# Side-chain swaps in an antibody Fv against a bacterial YlxR domain-containing protein

The target, a bacterial YlxR domain-containing protein: MKVKKIPLRMCTGCMEMKPKKELIRVVRSQDGEVSMDLTGKKSGRGAYICKDIECLEKAFKTKRLSRNLDAVIDEEIYNRLREEIINE

The starting antibody Fv: VH: QVQLQQSGPRLVRPSQTLSLTCAISGDSVTNEDNDWSWIRQSPSRGLEWLGRTYNADSWYNDYAVSVKSRITVNPDTSRNQFTLQLNSVTPEDTALYYCARRGFSLYPPPPNYFGYWGQGTLVTVSS VL: QSALTQPASVSGSPGQSITISCTGTSSDIENNDFINWYQQHPDKAPKVLLYEVSERPSGVSSRFSGSKSGNTASLTISGLQAEDQADYHCSSLAKPGQIVFGGGTKLTVL

All structures here are computed, and each outcome reflects a prediction about the interface rather than a measured affinity. Residues are numbered sequentially along each chain, not by an antibody scheme.

## The site

The site is rich in basic residues. Target Arg9 and Arg28 form salt bridges with heavy-chain Asp57 and Asp62, while target Lys63 and Arg67 pair with light-chain Asp33 and Glu52. The target's acidic Asp70 meets heavy-chain Arg52 and Arg102, and its Met10, Ala71 and Val72 offer nonpolar surface.

Each mutant is made from, and compared with, the parent, meaning the best design so far.

## Heavy-chain Tyr107His and light-chain Asp33Arg

Tyr107 in CDR-H3 rests on target Met10, and Asp33 in CDR-L1 pairs with target Lys63. Swapping both is computed to be unfavorable. The new residues touch the same partners, but the salt bridge is gone. Placing a positive charge beside lysine is a likely cost, though the smaller histidine ring may contribute.

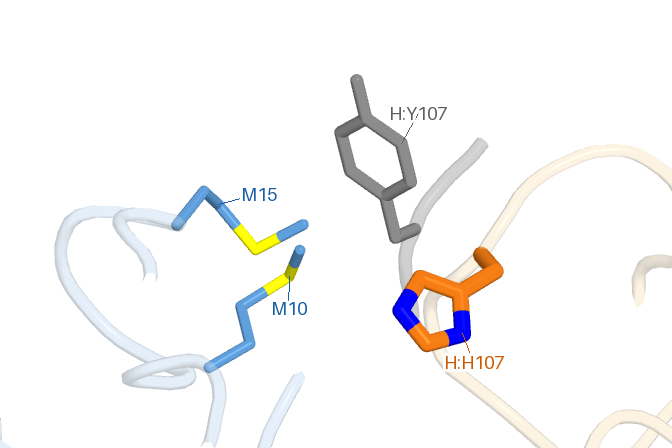
Heavy-chain Tyr107His near target Met10 and Met15, with the old side chain gray, the new one orange and target residues blue. Only one of the repeated predictions is pictured each time, with dashes for its possible hydrogen bonds; the text counts only contacts that most of the models share.

## Heavy-chain Tyr54Phe

Tyr54 in CDR-H2 lies against target Arg45. Removing its hydroxyl is computed to be unfavorable. Phenylalanine keeps that packing, so the contacts do not explain the result; the hydroxyl may simply suit these polar surroundings.

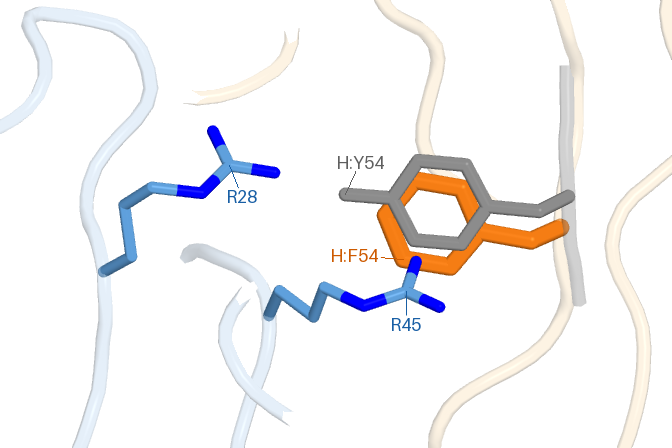
Heavy-chain Tyr54Phe with target Arg28 and Arg45.

## Light-chain Leu93Val

Leu93 in CDR-L3 covers target Asp70 and Ala71. The valine mutant is computed to be strongly unfavorable. It still meets Asp70 but no longer packs against Ala71, suggesting that this target loop needs leucine's longer reach.

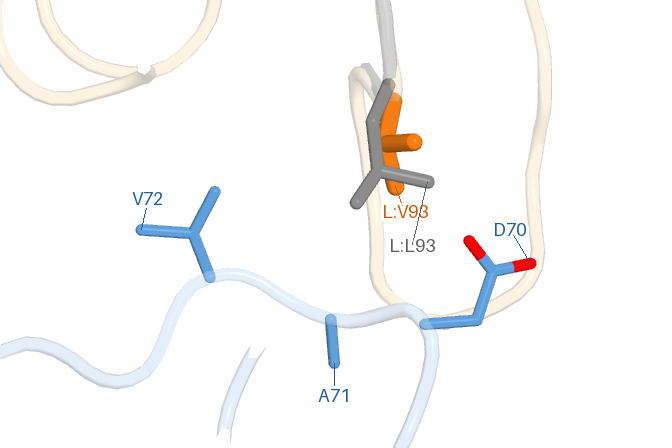
Light-chain Leu93Val with target Asp70, Ala71 and Val72.

## Heavy-chain Asn112Gly

Asn112 in CDR-H3 hydrogen-bonds to the backbone of target Arg67. The swap to glycine is computed to be favorable, and this mutant becomes the parent.

Gly112 has no lasting target contact, but the interface rearranges. Heavy-chain Glu32 and Asp35 gain salt bridges to target Arg9 and Arg45, while some packing on target Arg45, Asn68 and Val72 is lost. Glycine's small size and backbone freedom may let the loop settle where charges pair better.

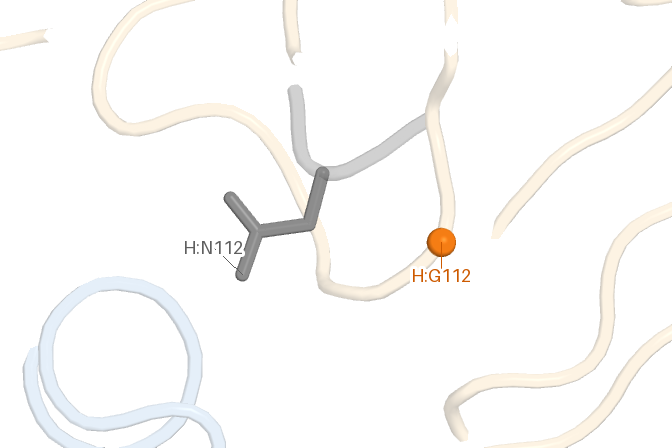
Heavy-chain Asn112Gly, with the old binder laid onto the new pose and no target residue near enough to draw.

## Heavy-chain Leu106Phe and Pro108Leu

In the parent's CDR-H3, Leu106 only grazes target Arg67. Pro108 sits against target Arg64, Arg67 and Asn68, and its backbone hydrogen-bonds to Arg67. Together the swaps are computed to be unfavorable.

Phe106 brushes target Asn68, while Leu108 leaves the helix and makes only faint contact with target Met10 and Met15. Losing proline's fit against the helix is a plausible cause, although neither swap is tested alone.

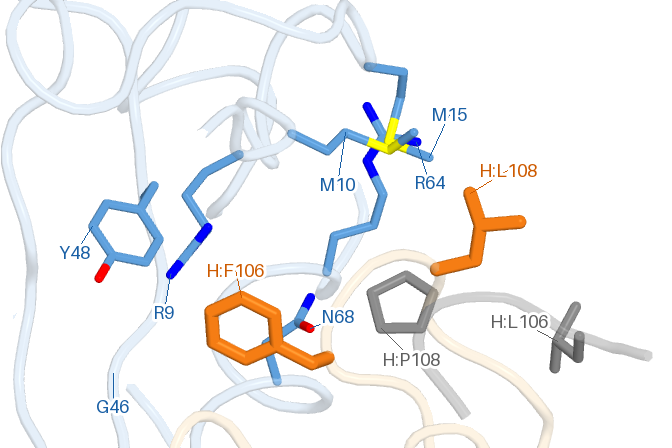
Heavy-chain Pro108Leu and Leu106Phe amid target residues including Met10, Met15, Arg64 and Asn68.

## Heavy-chain Leu106Phe and light-chain Tyr51Phe

Heavy-chain Leu106 and the light-chain framework residue Tyr51 both lie at the fringe of target Arg67. This mutant is computed to be neutral, so the parent stays. Both phenylalanines remain peripheral, and heavy-chain Tyr54 gains a hydrogen bond to target Gln30. The apparent tolerance of Phe106 points toward Pro108Leu as the costly swap in the previous mutant.

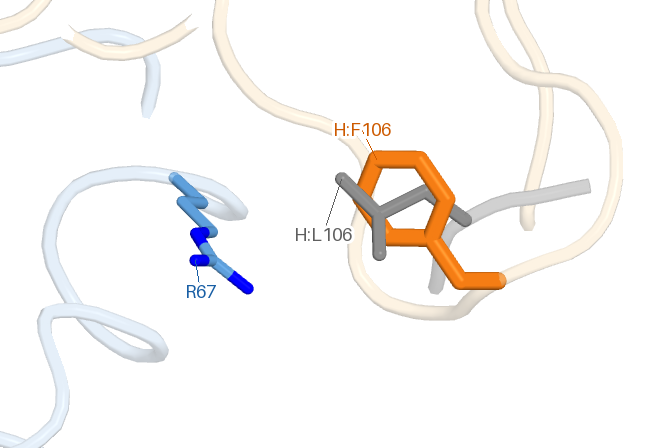
Heavy-chain Leu106Phe beside target Arg67.

## Heavy-chain Ala56Asn and light-chain Pro96Gly

Ala56 in CDR-H2 scarcely reaches target Gly44, whereas Pro96 in CDR-L3 contacts target Arg28, Gly32 and Ala71. The pair is computed to be favorable, and both swaps are carried forward.

Asn56 hydrogen-bonds to target Arg25 and to the backbone of target Gly46, against which it also packs. The backbone of Gly96 bonds to target Arg28. Nearby, light-chain Lys95 settles on target Gly32, and light-chain Gly97 loses its backbone bond to target Asp70. The new amide, a more flexible CDR-L3, or both could account for the gain.

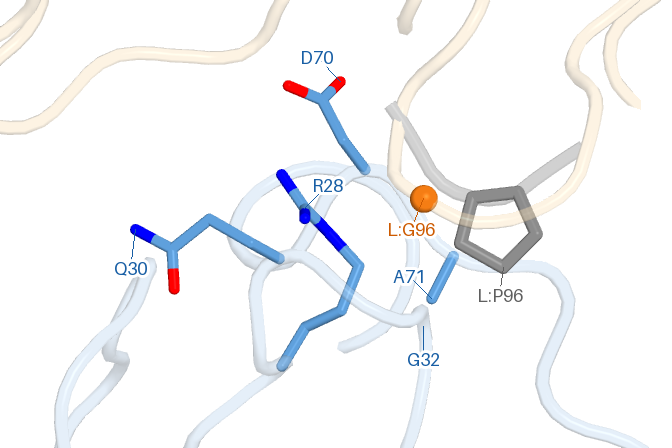
Light-chain Pro96Gly with target Arg28, Gln30, Gly32, Asp70 and Ala71.

## Heavy-chain Ser105Gly

Ser105 in CDR-H3 has no consistent partner on the target. Its replacement is computed to be neutral and is not kept. Gly105 has no partner either, so adding glycine to this loop does not seem useful in itself.

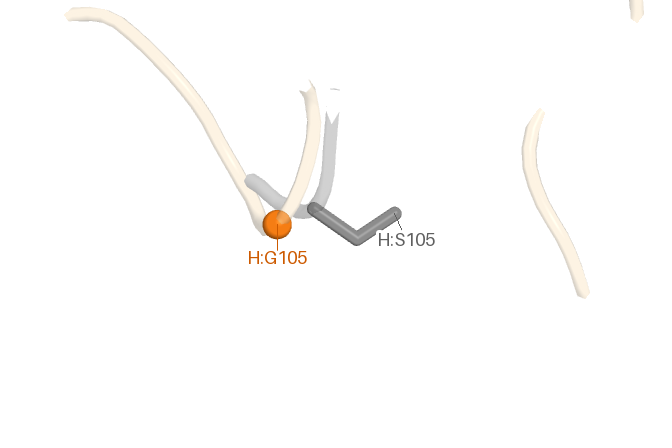
Heavy-chain Ser105Gly, with no target residue near enough to draw.

## Heavy-chain Asn56Ala and Arg102Lys

Asn56 bonds to target Arg25 and Gly46. Arg102 in CDR-H3 forms a salt bridge with target Asp70 and bonds to the backbone of target Arg67, close to the like charge of target Arg45. The double swap is computed to make little difference, and the parent is retained.

Lys102 reproduces arginine's contacts. Ala56 gives up the amide's hydrogen bonds, and light-chain Phe34 loses its packing on target Arg67. Either Asn56 matters less than its contacts suggest, or lysine offsets its loss.

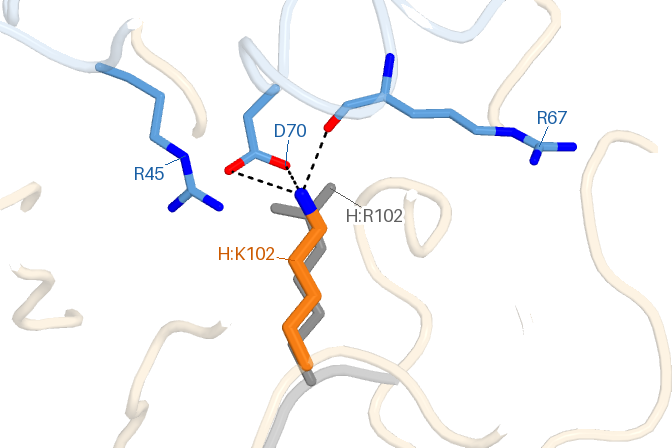
Heavy-chain Arg102Lys with target Arg45, Arg67 and Asp70.

## Heavy-chain Pro109Thr and light-chain Asp33Gly

Pro109 in CDR-H3 lightly touches target Arg67, and light-chain Asp33 pairs with target Lys63. This combination is computed to be strongly unfavorable.

Thr109 packs against target Arg67, but Gly33 loses the target altogether. Heavy-chain Asn56 and Arg102 also lose their hydrogen bonds to target Arg25 and Arg67. The missing salt bridge and a less constrained CDR-H3 may both contribute.

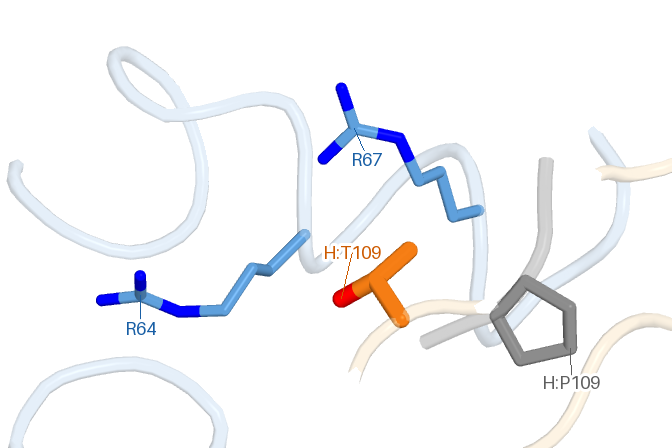
Heavy-chain Pro109Thr with target Arg64 and Arg67.

## Heavy-chain Phe104Ile

In this parent, Phe104 of CDR-H3 makes no stable target contact. Isoleucine is computed to be neutral and is not adopted. It also stays clear of the target, which probably explains the tolerance, although heavy-chain Pro108 loses its backbone bond to target Arg67.

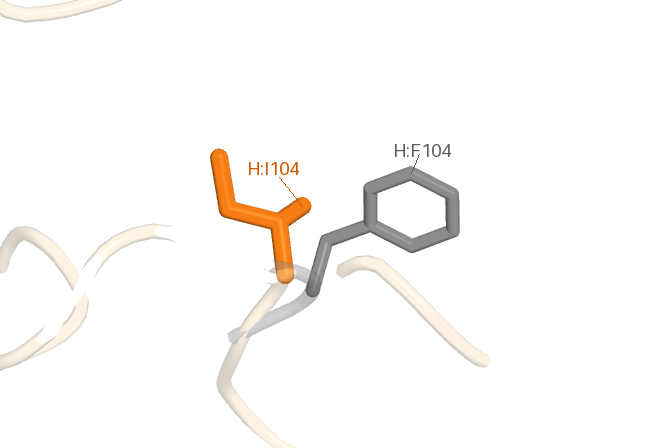
Heavy-chain Phe104Ile, with no target residue close enough to show.

## Heavy-chain Tyr60Gln and Arg102Trp

Tyr60 in CDR-H2 lies over the target loop at Ser43 and Gly44, while Arg102 engages target Asp70 and Arg67. The result is computed to be strongly unfavorable.

Gln60 hydrogen-bonds to target Ser43 and the Gly44 backbone. Trp102 offers target Asp70 a hydrogen bond in place of a salt bridge, and heavy-chain Pro108 loses part of its hold on the helix. A bulky, uncharged ring at position 102 is the likelier problem, though the swaps are not separated.

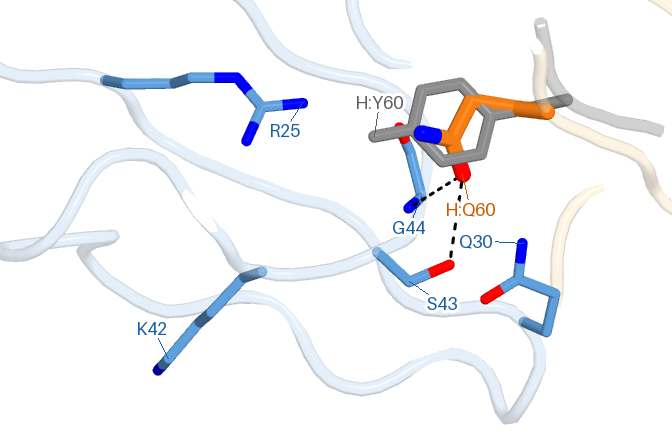
Heavy-chain Tyr60Gln with target Arg25, Gln30, Lys42, Ser43 and Gly44.

## Heavy-chain Asp35Thr and Arg52His

Asp35 in CDR-H1 pairs with target Arg45 but lies near target Asp70. Arg52 in CDR-H2 pairs with that Asp70 but lies near target Arg28. Replacing both is computed to be neutral, leaving the parent unchanged.

Thr35 and His52 only skim the former salt-bridge partners. Each swap removes a repulsion along with an attraction, so the effects may roughly cancel.

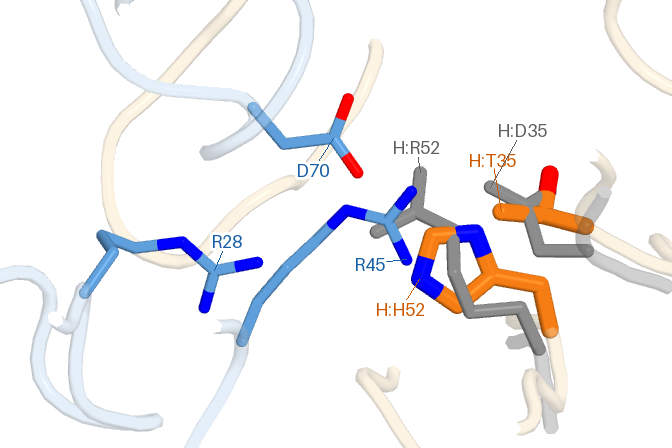
Heavy-chain Arg52His and Asp35Thr with target Arg28, Arg45 and Asp70.

## Heavy-chain Tyr60Asn and Arg102Lys

Tyr60 covers target Ser43 and Gly44, and Arg102 holds target Asp70 and the Arg67 backbone. This mutant is computed to be favorable and becomes the parent.

Asn60 hydrogen-bonds to target Gln30, Ser43 and the Gly44 backbone, while Lys102 preserves arginine's interactions. Heavy-chain Asp57 gains a salt bridge to target Arg25 and packing on target Tyr48. A small amide plausibly suits this polar loop, provided position 102 stays positive, but lysine may share the credit.

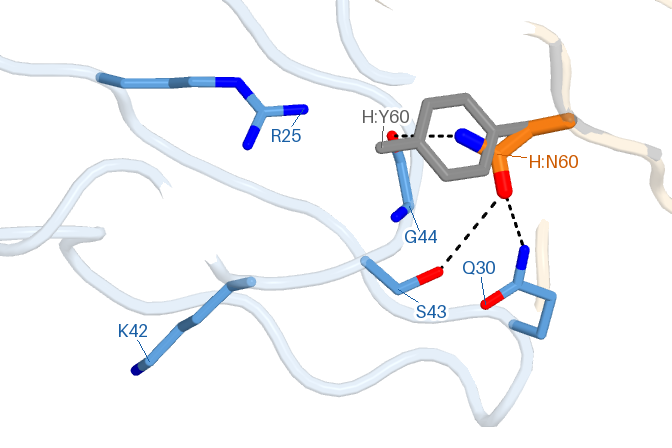
Heavy-chain Tyr60Asn with target Arg25, Gln30, Lys42, Ser43 and Gly44.

## Heavy-chain Pro108Gln and light-chain Asn32Leu

Pro108 nestles against target Arg64, Arg67 and Asn68, while Asn32 in CDR-L1 just reaches target Val72. These swaps are computed to be strongly unfavorable.

Neither new residue holds a target contact, and heavy-chain Asp35 loses its salt bridge to target Arg45. Proline has more contact to lose, making it the main suspect, though the light-chain swap may add to the cost.

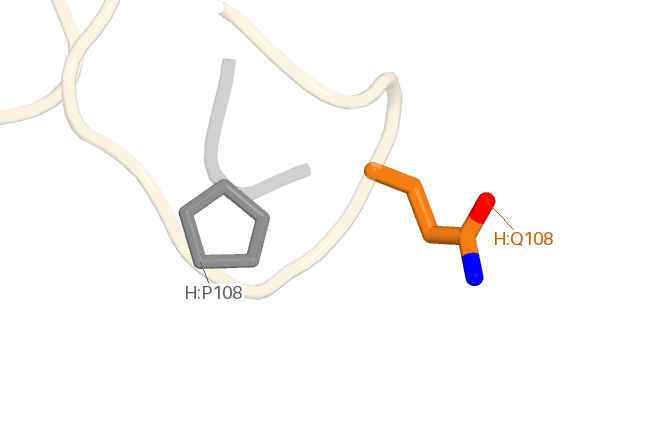
Heavy-chain Pro108Gln, with the old binder laid onto the new pose and no target residue near enough to draw.

## Heavy-chain Lys102Asp and light-chain Gly97Asp

Lys102 pairs with target Asp70, and Gly97 in CDR-L3 grazes target Arg28 and Asp70. Introducing both aspartates is computed to be strongly unfavorable. The mutant cannot be placed reliably on the target, so its contacts are unknown. The parent's geometry suggests that both new carboxylates would repel target Asp70.

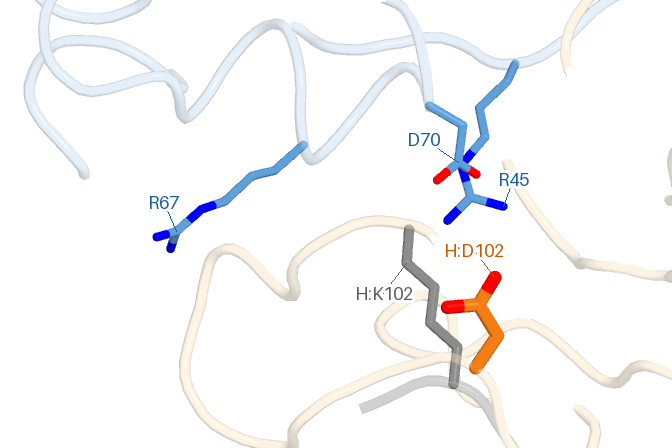
Heavy-chain Lys102Asp laid onto the parent's pose, with target Arg45, Arg67 and Asp70.

## Heavy-chain Pro108Ser and Pro110Leu

Pro108 sits on the target helix, whereas Pro110 makes only marginal contact with target Arg67. Exchanging both prolines is computed to be unfavorable.

Ser108 has no steady partner, and Leu110 remains marginal. Heavy-chain Pro109 picks up target Arg64, but heavy-chain Lys102 loses its bond to the target Arg67 backbone. Once again, the loop's fit seems to depend on Pro108.

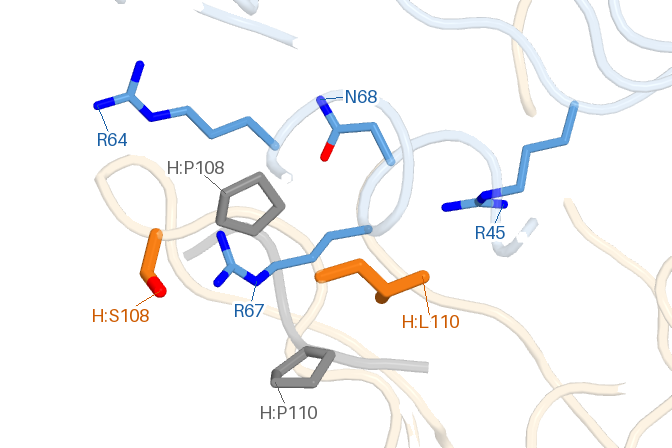
Heavy-chain Pro108Ser and Pro110Leu with target Arg45, Arg64, Arg67 and Asn68.

## Heavy-chain Ala56Asn, Tyr60Asn, Arg102Lys and Asn112Gly with light-chain Pro96Gly

These swaps make up the best design. It is computed to be far more favorable than the start, and its interface is predicted with confidence.

The final Fv: VH: QVQLQQSGPRLVRPSQTLSLTCAISGDSVTNEDNDWSWIRQSPSRGLEWLGRTYNNDSWNNDYAVSVKSRITVNPDTSRNQFTLQLNSVTPEDTALYYCARKGFSLYPPPPGYFGYWGQGTLVTVSS VL: QSALTQPASVSGSPGQSITISCTGTSSDIENNDFINWYQQHPDKAPKVLLYEVSERPSGVSSRFSGSKSGNTASLTISGLQAEDQADYHCSSLAKGGQIVFGGGTKLTVL

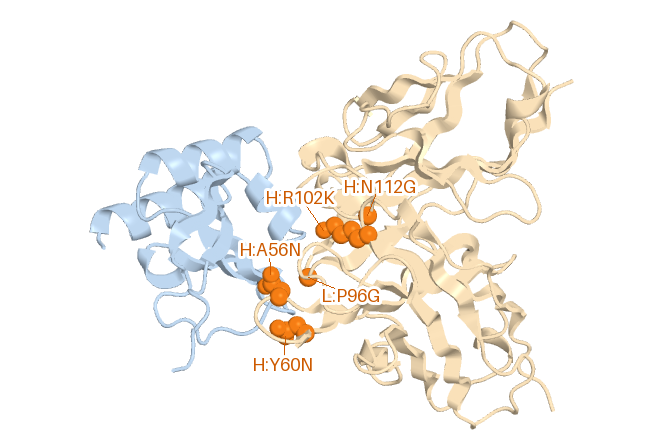
The final complex, with the target pale blue, the binder pale orange and side chains that differ from the start as orange spheres.

## What this target wants from a binder

The predictions favor charges matched locally. Heavy-chain position 102 calls for lysine or arginine opposite target Asp70, and light-chain position 33 for an acid opposite target Lys63. Heavy-chain Asp57 and Asp62 and light-chain Glu52 also pair with target arginines, although no mutant tests them.

For shape, the predictions favor heavy-chain Pro108 against the target helix, light-chain Leu93 across target Asp70 to Val72, and heavy-chain Tyr54 on target Arg45. Glycine is preferred at heavy-chain 112. Asparagine at heavy-chain 60 and glycine at light-chain 96 provide hydrogen bonds, but each is supported only as part of a pair, and the case for heavy-chain Asn56 is weaker.

Heavy-chain positions 104 to 106 appear tolerant of the swaps tried. The predictions argue against removing or reversing the charges facing target Asp70 and Lys63 at heavy-chain 102 and light-chain 33, shortening light-chain Leu93, dropping the hydroxyl of heavy-chain Tyr54, or replacing heavy-chain Pro108.